# Mutating a minibinder against plasmid replication protein C

A lone tyrosine sits in the target site, with small and nonpolar residues beside it and arginines, lysines and glutamates around them. The target is the plasmid replication protein C C-terminal domain-containing protein from Planktotalea frisia, and its partner is a 77-residue minibinder.

Target sequence: MYNKDIYRLNETAKKPAEHLARKTKCYEIEKDQSNVPIQIVRAHCREIWNYTDTSLTHWAQLVEAAQKVGPMMGLHKSVWDETVDAMGQVEAAIVVACMLDRFAEIEIPNGYLKALSRKARAGRFSSGPMVMALARKEVA

Starting binder: SPKEEAIEDLKNDIQIEAVLFNIPKEEVRKILKEVLKDKKLSMKEIRKRLRKKFRKLLKEHGLSKRNRKQFLGAIKD

Computed backbone of the complex, before any changes:
Amino acid sequence: MYNKDIYRLNETAKKPAEHLARKTKCYEIEKDQSNVPIQIVRAHCREIWNYTDTSLTHWAQLVEAAQKVGPMMGLHKSVWDETVDAMGQVEAAIVVACMLDRFAEIEIPNGYLKALSRKARAGRFSSGPMVMALARKEVA
Amino acid sequence: SPKEEAIEDLKNDIQIEAVLFNIPKEEVRKILKEVLKDKKLSMKEIRKRLRKKFRKLLKEHGLSKRNRKQFLGAIKD
């Protein structure tokens, strides 16, 4: 419900053909689910805000920001694609957002992300604990 | 270099848990350096020594039994 209403408001600023393509992509991305509400991601993944034009009210906005940030963190496109294949675009975007906030703590971003992809393929990955770990770190 | 690849995968698996549980990377690096210094160790022996050292470190950091088990699960055979 919220995603459709907000998406409609954002639609008024764009050209018809380009607008439709983005609208279709947004709906496809929003079908990918996460157990973490976007409001929680927005509250705790703070560095990613510097790489989005709007508030993070739609998963598509987070995915776009993560795709921009990934190369800047040295993530290879192949590793990003592998991650999306393993866990979906939304979960992959949340992971990149969390990695950005903890970038100084990560020795090898590509290896880190590949390891998370292995966990996801084994059915042993969820982004929730990563987001909550950021919440705990902020309070301390 | 299958062993070298296995070691890199293991390091990354440990780093995921360390970041998740807020274990300082310097403490993790110290343990890895200490164990991996002996290049003659098999992967089984490496994992065994790492589990022992990390169990102690995780207790010092106040992790619950369940969280320690999750962390150490990244190091099992």

All structures and binding effects here come from computer modelling, not measurement.

Below, residues numbered under 78 are the binder's, and higher numbers are the target's. The binder's first helix lies across the tyrosine, Y112, while the following loop and second helix reach the stretch from R102 to E107. Each variant mutates the working design, meaning the best so far, and is judged against it.

Variant 1. E to L at position 17 replaces a first-helix glutamate that forms a salt bridge with K119. The interface after this mutation is plausibly far less stable. The model finds no reliable binding arrangement, which suggests that leucine's nonpolar surface cannot substitute for the charge pair.

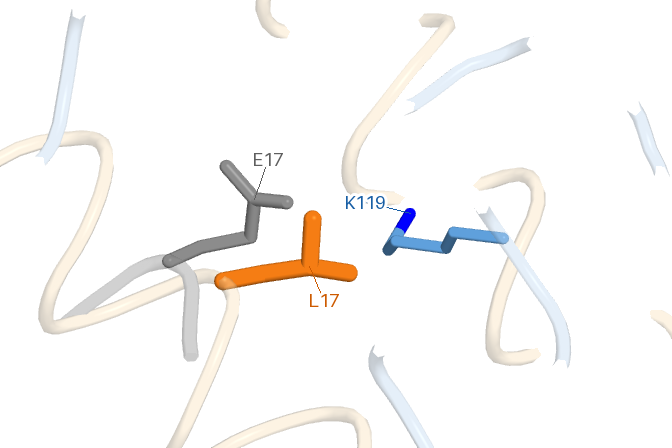
E to L at position 17 beside K119, with the old side chain gray, the new one orange and target residues blue. These views use one predicted model apiece and draw its polar contacts as dashes; the text follows the consensus of the predictions, so the two can differ.

Variant 2. Q to Y at position 15 changes a first-helix glutamine that hydrogen-bonds to the backbone of E105 and E107 and rests against I106, E107 and Y112. Note that this mutation is expected to weaken the complex. Tyrosine keeps only the packing with E107, although K25 gains a salt bridge there. The ring probably cannot fit where the amide reaches the target's backbone.

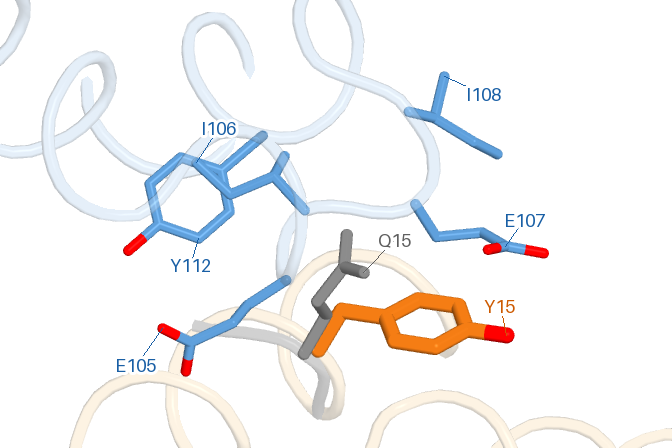
Q to Y at position 15, with target residues E105 to I108 and Y112.

Variant 3. D to Y at position 9 replaces a first-helix aspartate that lies against R118 and pairs with its charge. I'd call this a loser for predicted binding. Tyrosine still touches R118 and bonds to it through its own backbone, but the salt bridge goes, as does L20's hydrogen bond to R136. Losing negative charge near the arginine is the likely cost.

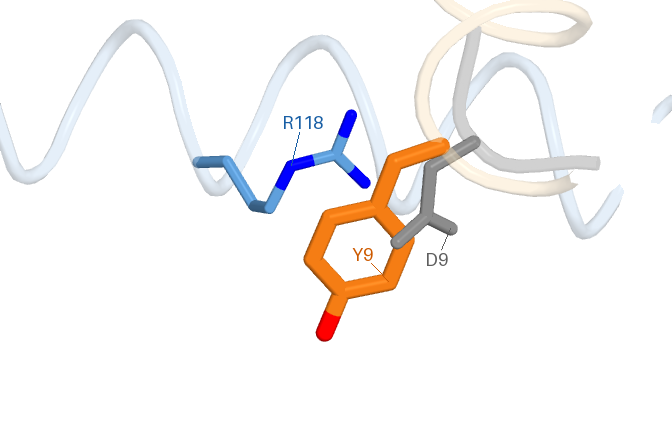
D to Y at position 9, beside the target's R118.

Variant 4. V to W at position 19 enlarges a valine, late in the first helix, that touches R102 and Y112 and whose backbone hydrogen-bonds to R102. In summary, the prediction is a large setback. No dependable pose emerges, perhaps because tryptophan is too bulky to let the helix settle.

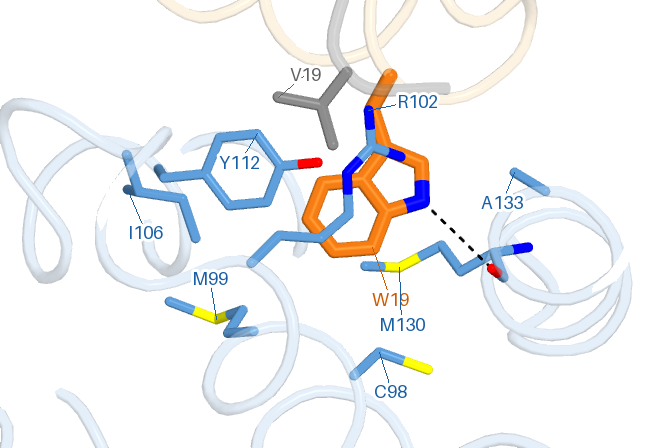
V to W at position 19, among target residues including R102, I106, Y112 and M130.

Variant 5. K to P at position 25 replaces a second-helix lysine that touches E105 and hydrogen-bonds to the backbone of A104. The resulting interface is plausibly far more stable, and P25 joins the working design. Proline keeps only the E105 contact. Elsewhere L20 gains M130, N22 bonds to the backbone of A133, and D9 loses its packing with R118. Proline restricts the backbone and may hold the neighboring loop in a favorable shape.

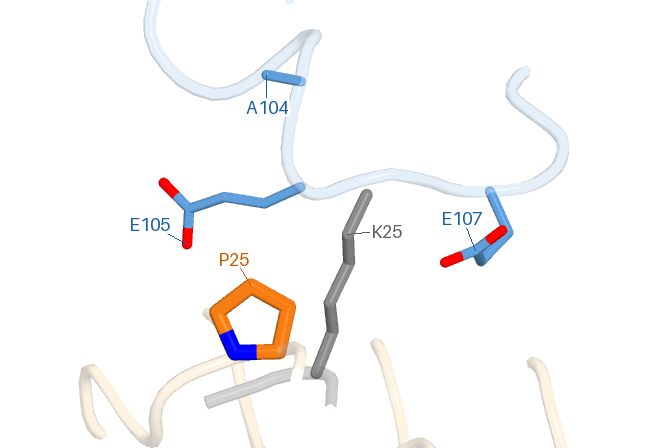
K to P at position 25, with the target's A104, E105 and E107.

Variant 6. Q to N at position 15 shortens the amide side chain that bonds to the E105 and E107 backbone and touches I106, E107 and Y112. Note that this is expected to strengthen the complex, so N15 is carried forward with P25. Both hydrogen bonds survive, while the contacts with I106, M130 and A133 lapse. N12 now meets Y112, V19 meets E105, and D9 again rests against R118. The shorter reach may draw the helix closer.

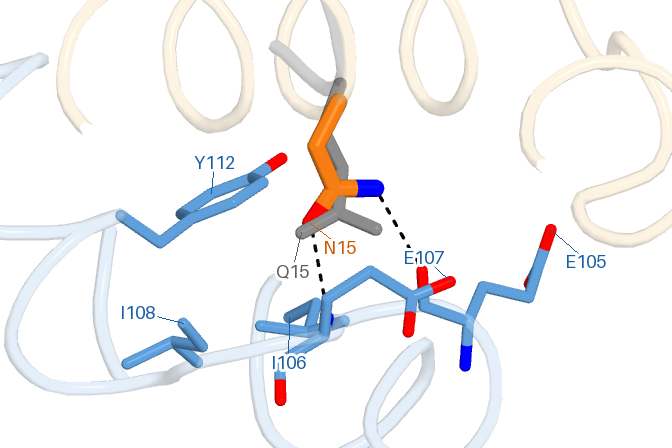
Q to N at position 15, with target residues E105 to I108 and Y112.

Variant 7. I to D at position 16 puts a charge where a first-helix isoleucine nestles among Y112, A115, L116 and K119. I'd call this a heavy loser for predicted binding. The binder adopts a different pose, with aspartate touching A115 and forming a salt bridge to R118. Burying a carboxylate in the original nonpolar patch is presumably too costly.

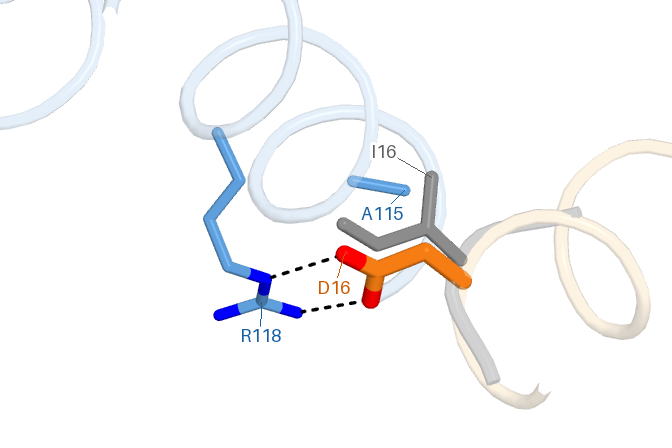
I to D at position 16 near the target's A115 and R118, with the old binder overlaid on the new pose.

Variant 8. V to P at position 19 changes the valine that now touches R102 and E105 and bonds to R102 through its backbone. The predicted result, in short, is a major setback. Proline still touches R102, but that hydrogen bond and both of N15's disappear, despite new contacts at D9 and L20. Lacking a backbone NH, proline probably distorts this turn of the helix.

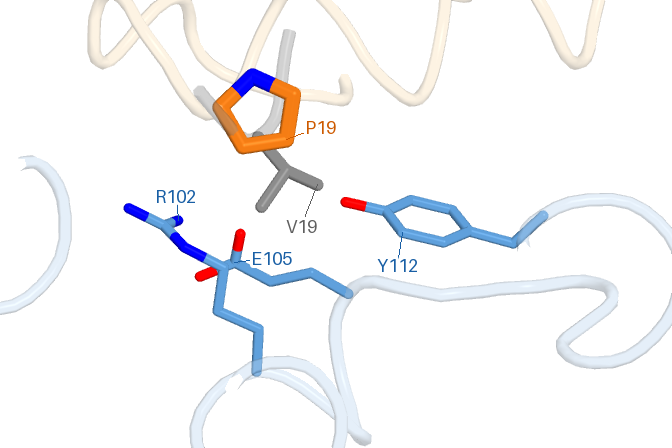
V to P at position 19, with the target's R102, E105 and Y112.

Variant 9. D to L at position 9 swaps the aspartate paired with R118 for a nonpolar side chain of similar shape. The interface afterward is plausibly much less stable. The model cannot place the binder with confidence. As with tyrosine, the missing negative charge is a reasonable suspect.

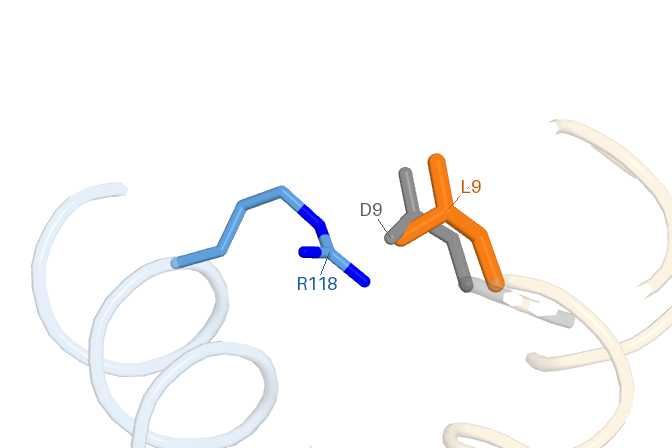
D to L at position 9, beside the target's R118.

Variant 10. I to F at position 16 brings an aromatic ring to the isoleucine's place among Y112, A115, L116 and K119. Note that this is expected to weaken the complex. Phenylalanine reaches M130, as does L20, but gives up A115, and N12 loses Y112. The patch seems to select for shape as well as hydrophobicity.

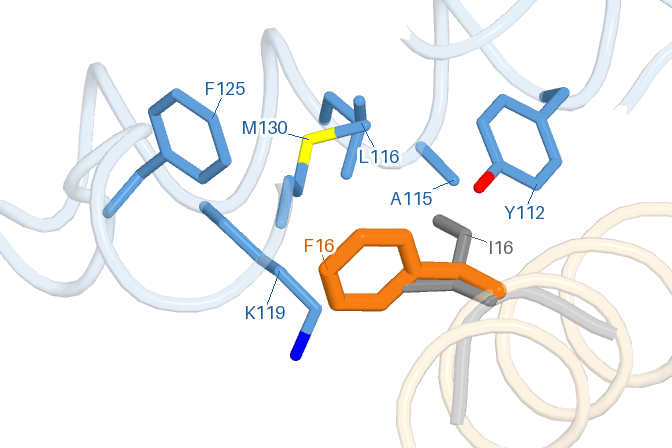
I to F at position 16, with the target's Y112, A115, L116, K119, F125 and M130.

Variant 11. N to A at position 12 trims a first-helix asparagine that lies against G111 and Y112. I'd call this neutral for predicted binding, and the working design keeps N12. Alanine only grazes G111, Y112 and A115, so the asparagine's contacts apparently contribute little.

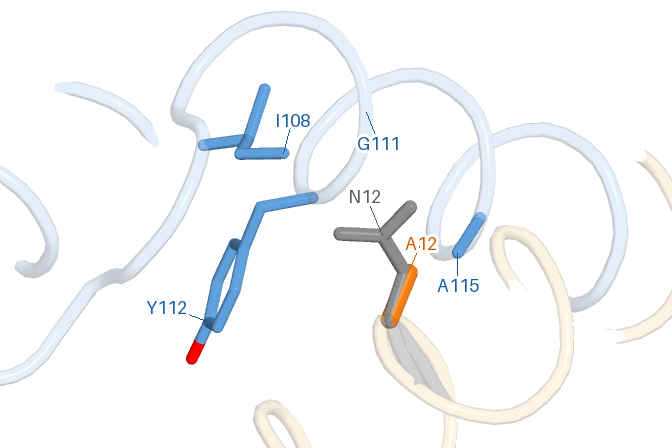
N to A at position 12, with the target's I108, G111, Y112 and A115.

Variant 12. N to E at position 12 replaces that same neighbor of G111 and Y112 with a longer, charged residue. Overall, this is a large predicted setback. Glutamate touches G111 and hydrogen-bonds to the backbone of Y112, while N15 loses its packing with E107. The new bond may not repay the cost of stripping water from a charge.

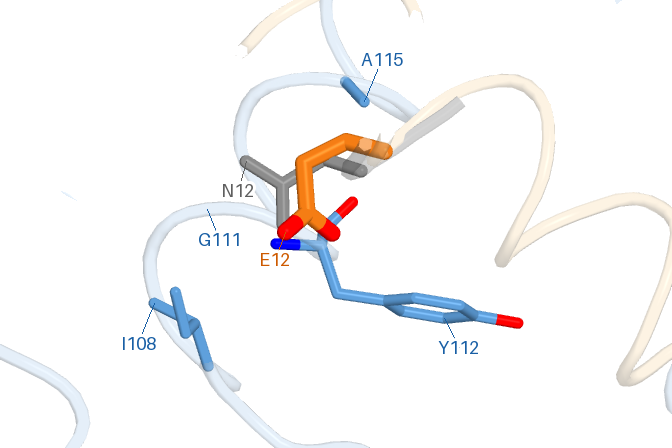
N to E at position 12, with the target's I108, G111, Y112 and A115.

Variant 13. D to N at position 13 neutralizes the other first-helix aspartate paired with R118. The interface is plausibly about as stable as before, and D13 stays. Asparagine merely brushes A115 and K119, and D9 no longer packs against R118. This particular salt bridge appears dispensable.

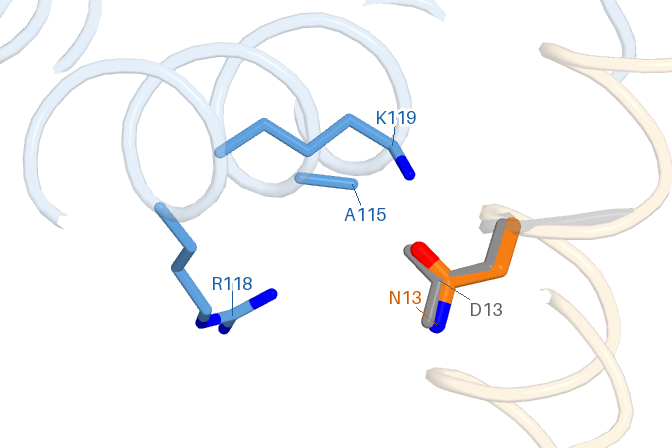
D to N at position 13, with the target's A115, R118 and K119.

Variant 14. P to D at position 25 exchanges the proline resting on E105 for an acid. Note that this is expected to weaken the complex greatly. Aspartate hardly reaches E105, and D9, N12 and N15 each lose a packing contact. Lost rigidity and repulsion from E105 and E107 could both contribute.

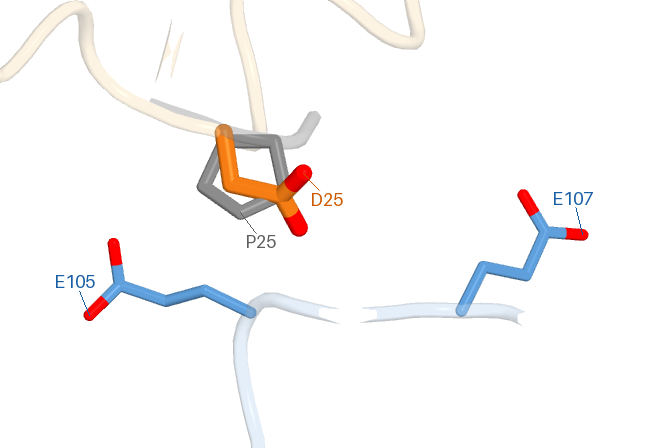
P to D at position 25, with the target's E105 and E107.

Variant 15. N to G at position 22 removes the loop side chain that hydrogen-bonds to R102. I'd call this a loser for predicted binding, by a wide margin. No trustworthy arrangement is found. Glycine may both cost that bond and loosen the loop, and this variant cannot separate the two effects.

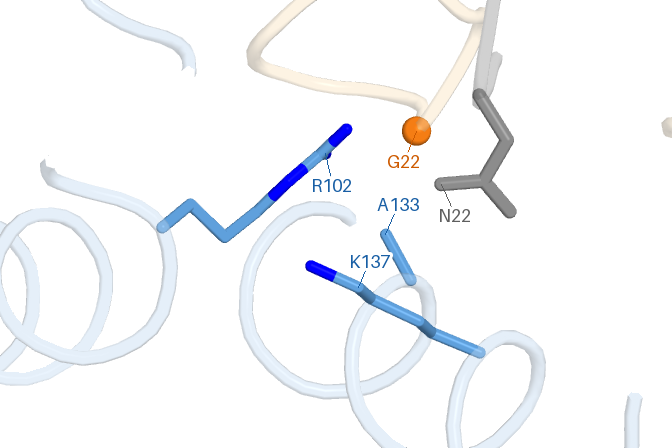
N to G at position 22, with the target's R102, A133 and K137.

Variant 16. N to E at position 15 replaces the amide that bonds to the E105 and E107 backbone and touches E107 and Y112. In summary, the model predicts a severe setback. Glutamate loses the E105 bond and keeps the one to E107, but sits near that residue's negative charge. Repulsion probably outweighs the new bonds from N22 and R29 to the target's backbone.

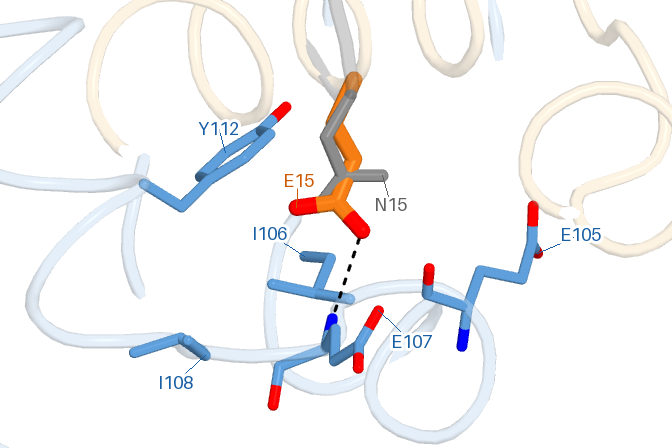
N to E at position 15, with target residues E105 to I108 and Y112.

Variant 17. R to A at position 29 truncates a second-helix arginine that forms a salt bridge with E107. The interface after this mutation is plausibly less stable. Alanine makes no lasting contact, and D9 and N15 lose packing against R118 and E107, respectively. The arginine likely steadies the binder against this acidic loop.

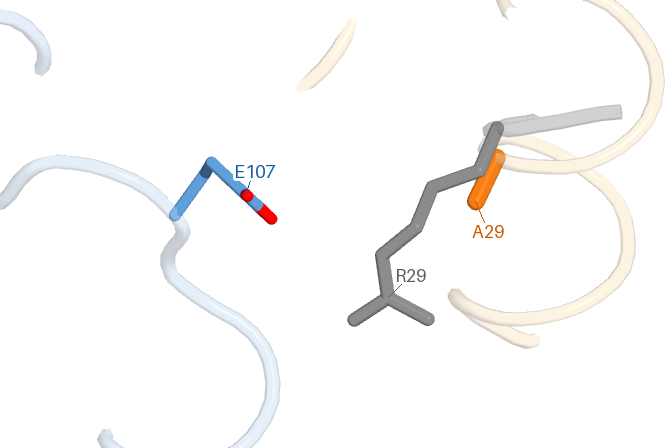
R to A at position 29, beside the target's E107.

Variant 18. D to Y at position 13 sets an aromatic ring in place of an aspartate paired with R118. Note that a much weaker complex is expected. Tyrosine touches A115 and K119 and hydrogen-bonds to R118, while D9 loses its packing there. These contacts do not explain so large a drop, though the tolerance for asparagine points to bulk more than charge.

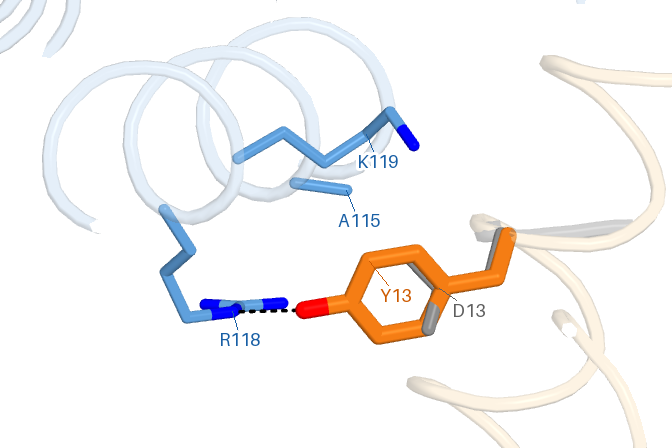
D to Y at position 13, with the target's A115, R118 and K119.

Variant 19. D to E at position 9 lengthens the acid that touches R118 and forms a salt bridge with it. I'd call this neutral for predicted binding, so D9 remains. Glutamate rests against R118 without a salt bridge. Since tyrosine and leucine both fare worse, nearby negative charge may matter more than exact pairing.

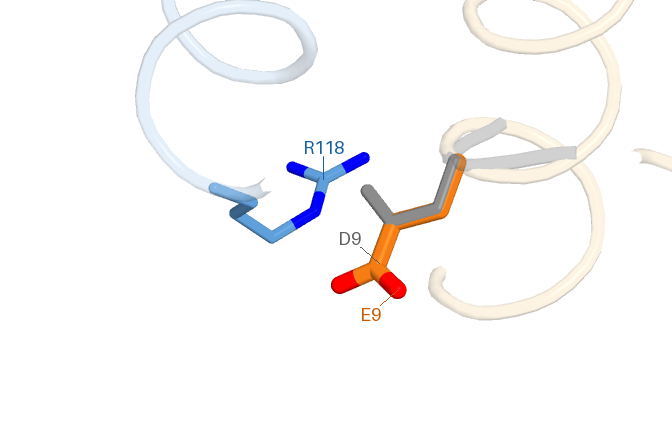
D to E at position 9, beside the target's R118.

The best design is variant 6, which carries K to P at position 25 and Q to N at position 15. Its interface is modelled with confidence, and it is predicted to bind far better than the start.

Final binder: SPKEEAIEDLKNDINIEAVLFNIPPEEVRKILKEVLKDKKLSMKEIRKRLRKKFRKLLKEHGLSKRNRKQFLGAIKD

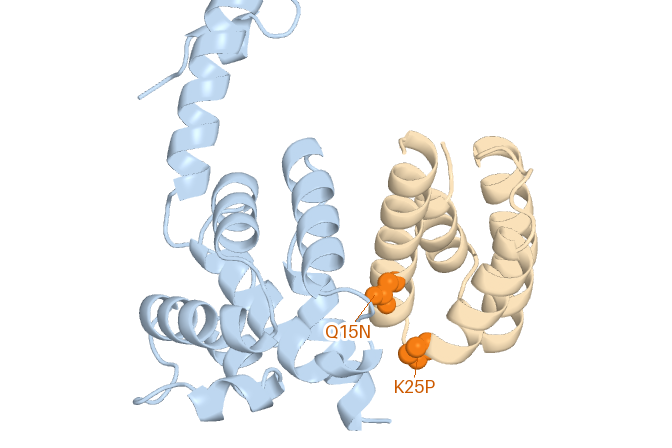
The final complex, with the target pale blue, the binder pale orange and the mutated side chains N15 and P25 as orange spheres.

The predictions favor a helix with compact, branched nonpolar residues at its center: isoleucine at 16 against Y112, A115 and L116, and valine at 19 beside R102. They favor a short neutral amide at 15 for the backbone of E105 and E107, asparagine at 22 for R102, and proline at 25. Around these they prefer complementary charges, with acids at 9 and 17 facing R118 and K119, and arginine at 29 facing E107. Position 12 tolerates alanine and position 13 asparagine. They argue against aromatic rings at 9, 13, 15, 16 and 19, acids at 12, 15, 16 and 25, leucine at 9 or 17, proline at 19 and glycine at 22.